Interviewer: The target is a plasmid stabilization system protein from Actinomycetes: MSWTVWTEEIPAQTVLDMPVDLRRKTANFLRALAIEAGGAINLGRKPPGDAMDDFEVRYSLEVPGEPVIIEYMIMREAKEIRVSVLVWFH

The starting design is an antibody Fv, numbered sequentially along each chain: VH: EVQLVESGGGLVQPGGSLRLSCAASGFTLSSYLMHWVRQAPGKGLEWVARIVPSNGDTNYADSVKGRFTISADTSKNTAYLQMNSLRAEDTAVYYCARDDIRRIIYDFDYWGQGTLVTVSS VL: DIQMTQSPSSLSASVGDRVTITCRASQDILNALAWYQQKPGKAPKLLIYSADNLQSGVPSRFSGSGSGTDFTLTISSLQPEDFATYYCQQGYDYPITFGQGTKVEIK

Backbone model:
């Protein structure tokens, strides 16, 4: 079962407020991020982004070429990333 | 219980207009994307339009652009499809469908029962 | 626009058979693929999302696989209630597009 994305309410609303092109790019980036994070965990490698704590559960990164920063958590048992913060600079 | 109920379908002449409604219950419309998907008799599914009810943003299939207008009234928890300049090829069952943006996927987890629009002289 | 091509267009099978339906996207869509079941006179029902995630309430005999451009829906042991038309749908980019459908009939 491939890894999936779940966003918290505020990040979800931020995505809904984006222009159509940015919304599409951000959604597809999050899907790809879940797949890549899952692959990294399965191989014992670091997930994408910068670790935000010593427990290496929370990560942050920028959507390449877009003014969007994401913080996400690894939910290993659920095979899911959970997006806790999403900031759109505009 | 999540429920979507379409209404407003019927028989209309070419060039006519019709307004469809999609009444939602069991969830707040402003937290989702709402779509219309149609199916001509004996044919497959064709996406028509979507709205972001929280901010009013819309997107349309080329086949309906300029003729159809999707809208939403969050105070009534209802989405609408205003169909103008109707053509025979618009004859279809029209479904409304819900898309939970929190899952970051464009799929339709709940659908209404559909309402039939027949465009015929 | 992203074109979705299903194969086969129809099939006949017996109760208990393993059934496989394929869907091909005209470009890489990652895992942004859903499968729907539609019975005559009814709305479509979501079975599989994100290529291989089973929707809540859907029997475990349904499974999905694939990524990129090639995707498969499998019914491990066909039941009488599974005779229906199945659609794939890409959720990668607008316009949202569906495969043409696969009708599964009783042999």

How does it sit?

Designer: Heavy CDR-H3 lies across the target's strand around Trp6 and reaches the helix carrying Arg31. Heavy CDR-H2 meets the target's Gln13, Leu16, Asp17 and Arg23, while the light chain covers its N-terminus and the helix from Arg24 to Ile35. All structures and binding effects here are computed, not measured. I'll call binder residues heavy or light; the rest belong to the target.

Interviewer: What's the likely effect of heavy V52S/D57V/R102F in round one?

Designer: Likely a large loss in binding. Heavy Val52 touched Leu16, heavy Asp57 paired with Arg23, and heavy Arg102 lay against Trp6 and Ala12. The variant can't be placed reliably, so I can't describe new contacts or blame one change.

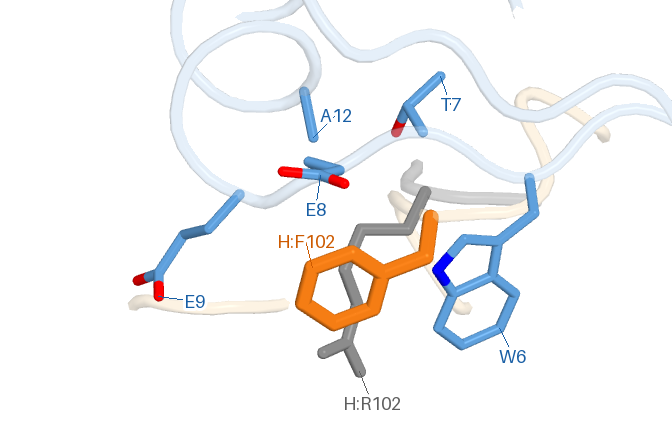
Heavy R102F near the target's Trp6, Thr7 and Ala12, with the old side chain gray, the new one orange and target residues blue. In every panel, a dashed line is a polar contact in that particular model; the text follows the consensus of the predictions, so the two can differ.

Interviewer: Before I order heavy V52L, does it hurt binding?

Designer: No, it's predicted to be essentially neutral. Leucine still touches Leu16, and new contacts form with Ala12, Gln13 and Asn28. But heavy Leu33 and Asn55 lose contacts with Leu16, so the effects may cancel. The start remains the current lead.

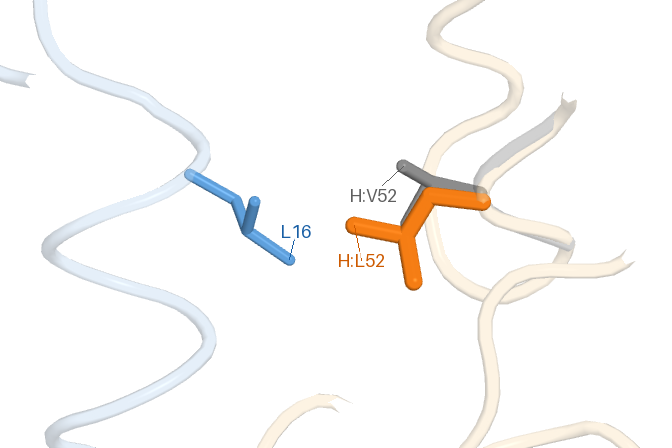
Heavy V52L beside the target's Leu16, with the old binder laid onto the new pose.

Interviewer: Up, down or flat: binding after light D93A?

Designer: Down, in the prediction. Light Asp93 formed a salt bridge with Arg24, which the short, uncharged alanine can't replace. Light Asn31 also slips off Ile35. The lost charge pair is the likeliest cause.

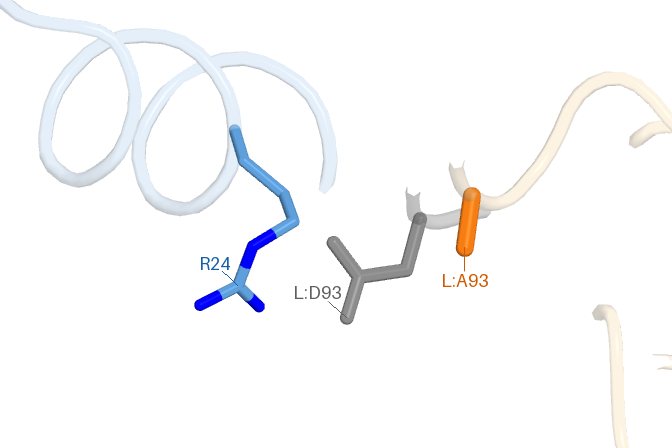
Light D93A beside the target's Arg24.

Interviewer: Does light N31S retain, exceed or fall short of the current lead's binding?

Designer: It's predicted to fall short. Light Asn31 rested against Ile35, whereas serine only grazes Ile35 and Ser2. It's probably too short to cover that hydrophobic side chain.

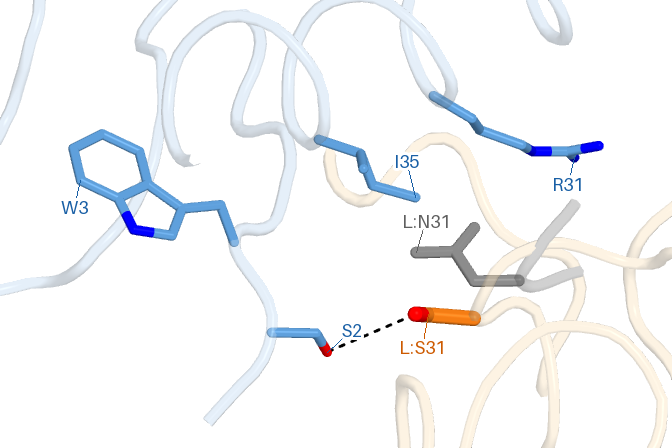
Light N31S near the target's Ser2 and Ile35.

Interviewer: Would heavy S30F be a gain or a loss?

Designer: Neither one, as modelled. Serine and phenylalanine both just brush Gln13, so the ring seems to find nothing extra to cover.

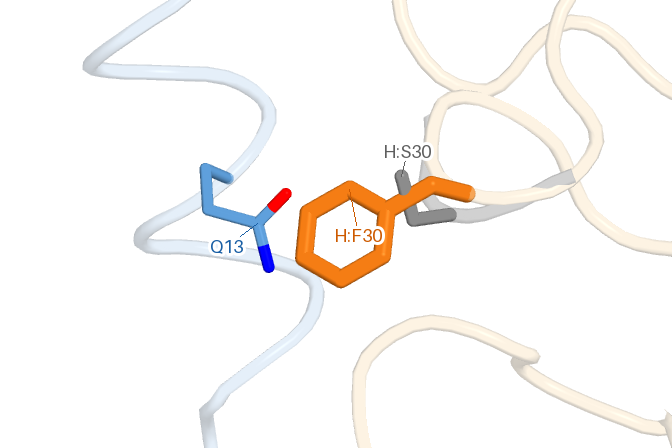
Heavy S30F beside the target's Gln13.

Interviewer: How's binding affected by heavy R50K?

Designer: It isn't, really, by prediction. Lysine keeps a positive charge close to Arg23, so any repulsion presumably remains. Light Gly91 loses its backbone hydrogen bond to Arg31 at no evident cost.

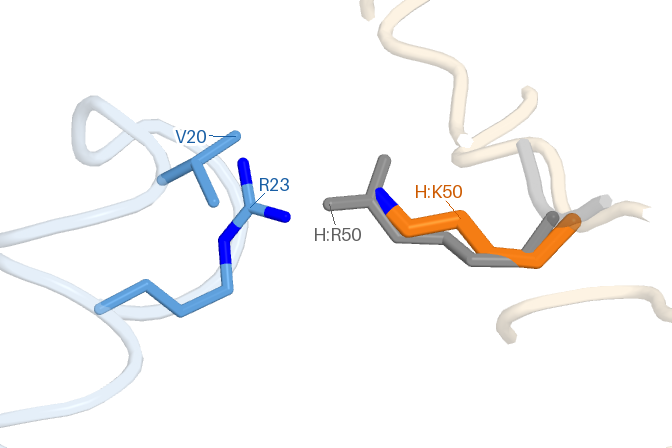
Heavy R50K near the target's Val20 and Arg23.

Interviewer: What's the likely effect of heavy R102I?

Designer: Likely a loss in binding. Isoleucine keeps the Trp6 contact and backbone pairing with Thr7, even adding a hydrogen bond there, but it misses Ala12. Arginine's longer reach may be what counts.

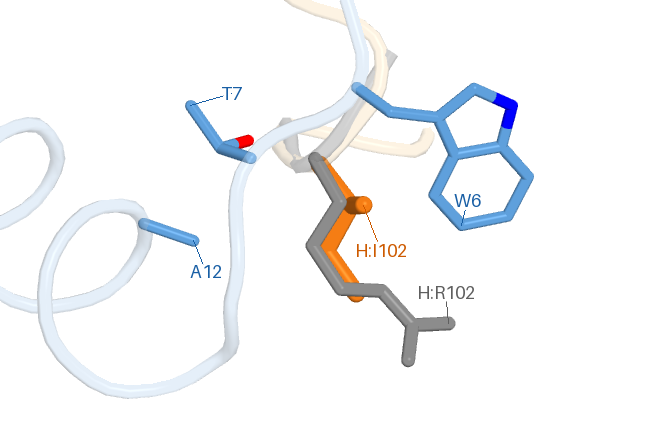
Heavy R102I near the target's Trp6, Thr7 and Ala12.

Interviewer: Before heavy V52A goes on the order sheet, does it hurt?

Designer: No, it's predicted to help, and it becomes the current lead. Alanine still touches Leu16, heavy Ile101 gains Ala12, and light Tyr92 adds a hydrogen bond to Asn28. Leucine brought those gains too, but sacrificed other Leu16 contacts. The smaller side chain may let its neighbors settle without that cost.

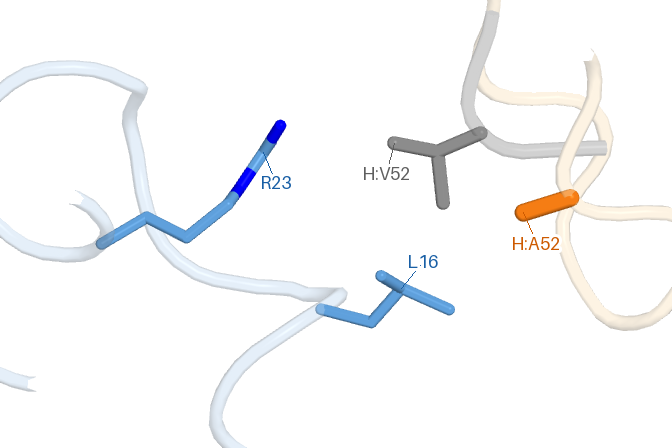
Heavy V52A near the target's Leu16 and Arg23.

Interviewer: Up, down or flat after heavy N55F/Y106H with light G91S?

Designer: Predicted binding is sharply down. Heavy Phe55 lies against Leu16 and Asp17 but lacks asparagine's hydrogen bond to Asp17, and heavy Ser54 loses its bond to Gln13. Light Ser91 and Tyr92 give up backbone bonds to Arg31, while heavy His106 only skims that residue, as tyrosine did. Thinner hydrogen bonding could explain it, though no change is isolated.

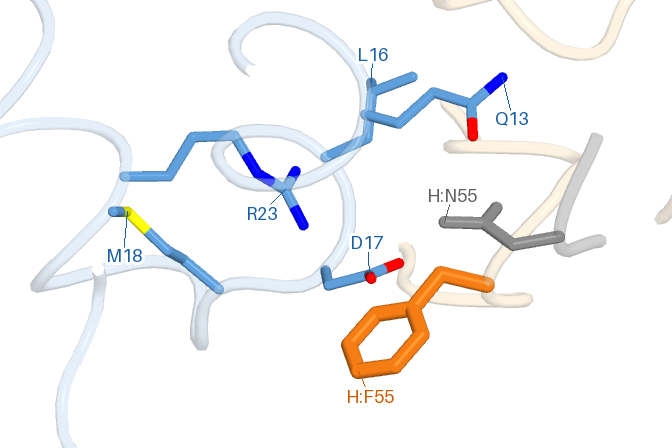
Heavy N55F near the target's Gln13, Leu16 and Asp17.

Interviewer: How does heavy A52G/I104Y with light G91R compare with the current lead?

Designer: Its predicted binding falls short. Heavy Gly52 no longer reaches Leu16. Heavy Tyr104 keeps isoleucine's contacts with Val5, Ala27 and Leu30, trading Thr7 for Val15. Light Arg91 replaces a backbone bond to Arg31 with a nearby like charge. Any of these might contribute.

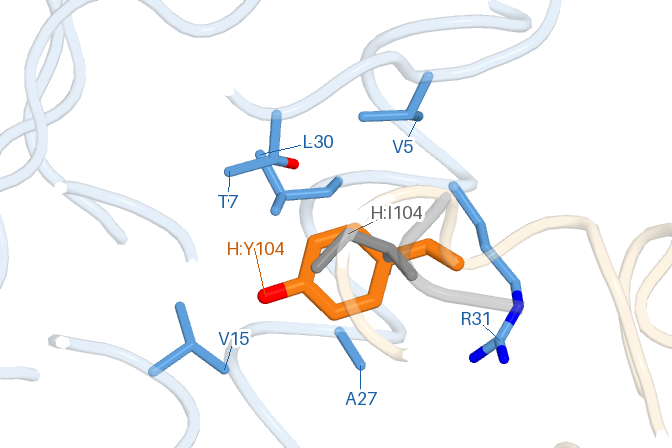
Heavy I104Y among the target's Val5, Thr7, Val15, Ala27 and Leu30.

Interviewer: Would light L30G/N31L/I96L be a gain or a loss?

Designer: A large predicted loss. Light Leu30 covered Arg31 and Ala32, and glycine has no side chain to do that. Light Leu31 keeps Ile35 and reaches Ser2, while light position 96 stays off the target. Hydrogen bonds to Ser2, Asp17 and Arg31 also vanish. I suspect the glycine, but these changes come together.

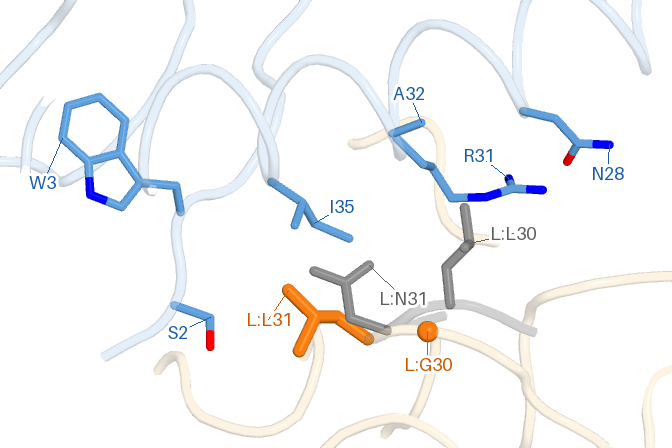
Light L30G/N31L near the target's Ser2, Arg31, Ala32 and Ile35.

Interviewer: How's binding affected by heavy L33Y/A52V/D57S?

Designer: Very negatively, as computed. Heavy Tyr33 and Val52 still touch Leu16 but add bulk there, reversing the earlier helpful trim at heavy 52. Heavy Ser57 drops the Arg23 salt bridge. Crowding and the missing charge are both plausible causes.

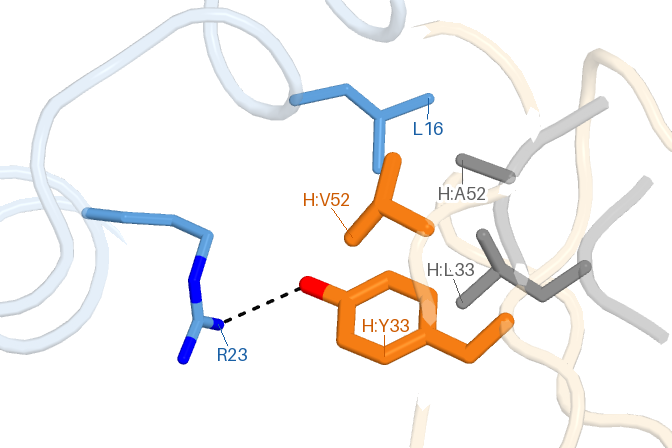
Heavy L33Y/A52V near the target's Leu16 and Arg23.

Interviewer: What's the likely effect of heavy L33N?

Designer: Likely a gain in binding, making this the current lead. Asparagine only grazes Leu16, where leucine sat against it, and heavy Arg102 exchanges a Thr7 contact for Ala12. Those contacts don't clearly explain the gain.

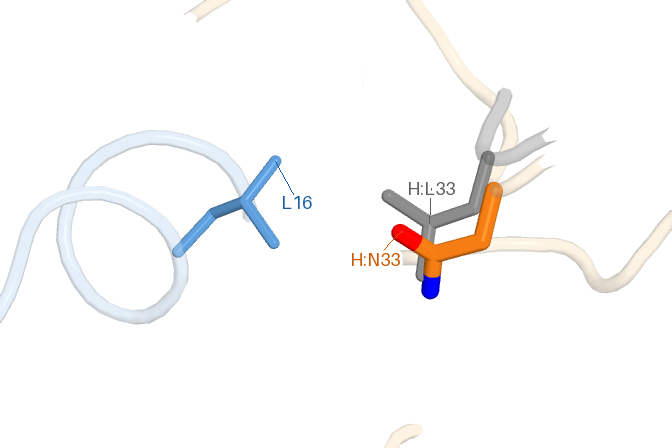
Heavy L33N beside the target's Leu16.

Interviewer: Before I order heavy S30T, does it hurt?

Designer: No, it's expected to be essentially neutral, so the current lead stays. Heavy position 30 now bonds to Gln13 through its backbone, which threonine does just as serine did.

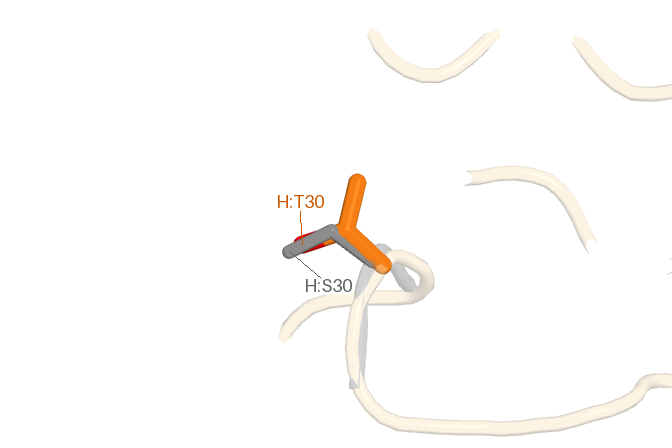
Heavy S30T, with no target residue close enough to be drawn.

Interviewer: Up, down or flat after heavy D107E with light N31L/A32S?

Designer: Up, by prediction, and all three are carried forward. Light Leu31 keeps Ile35 but loses the hydrogen bonds asparagine had by now made to Ser2 and Trp3. Light Ser32 just reaches Arg31, and heavy 107 stays off the target, though heavy Asp100 gains Trp6. Leucine may suit the hydrophobic Ile35, but it also appeared in a losing combination, so I can't credit it alone.

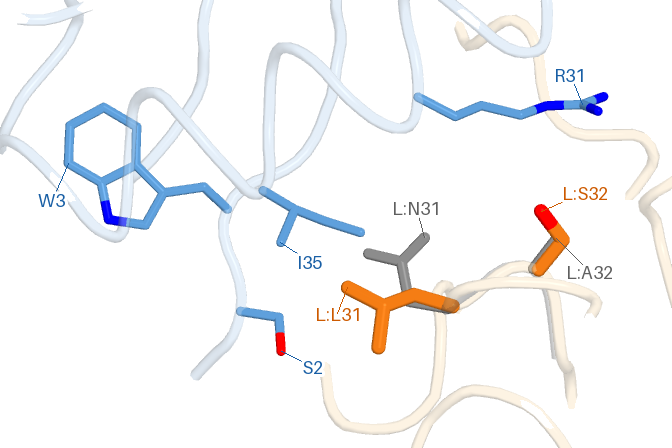
Light N31L/A32S near the target's Ser2, Trp3, Arg31 and Ile35.

Interviewer: Which design is best overall?

Designer: That one, with heavy L33N/V52A/D107E and light N31L/A32S. It's predicted to bind far better than the start, with a confidently modelled interface: VH: EVQLVESGGGLVQPGGSLRLSCAASGFTLSSYNMHWVRQAPGKGLEWVARIAPSNGDTNYADSVKGRFTISADTSKNTAYLQMNSLRAEDTAVYYCARDDIRRIIYEFDYWGQGTLVTVSS VL: DIQMTQSPSSLSASVGDRVTITCRASQDILLSLAWYQQKPGKAPKLLIYSADNLQSGVPSRFSGSGSGTDFTLTISSLQPEDFATYYCQQGYDYPITFGQGTKVEIK

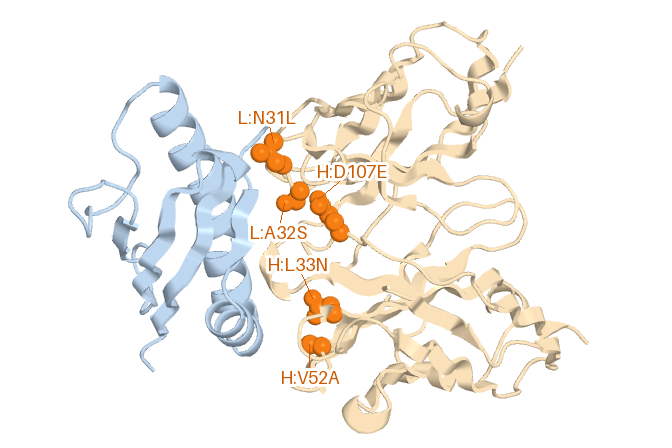
The final complex, target pale blue and binder pale orange, with side chains that differ from the start as orange spheres.

Interviewer: So what does this target want from a binder?

Designer: The predictions favor a long side chain at heavy 102, spanning Trp6 to Ala12 while its backbone pairs with Thr7, and hydrophobic heavy Ile104 against Ala27 and Leu30. Near Leu16, they favor alanine at heavy 52 and asparagine at heavy 33. They also favor acidic light Asp93 facing Arg24, and enough side chain at light 31 to cover Ile35.

With evidence only from combined changes, they suggest keeping heavy Asp57 for Arg23, heavy Asn55 for Asp17, and light Leu30 and Gly91 beside Arg31. Heavy 30 looks tolerant. Avoid stripping the acidic partners from the target's arginines, shortening light 31 or heavy 102 and, more tentatively, adding a positive charge beside Arg31.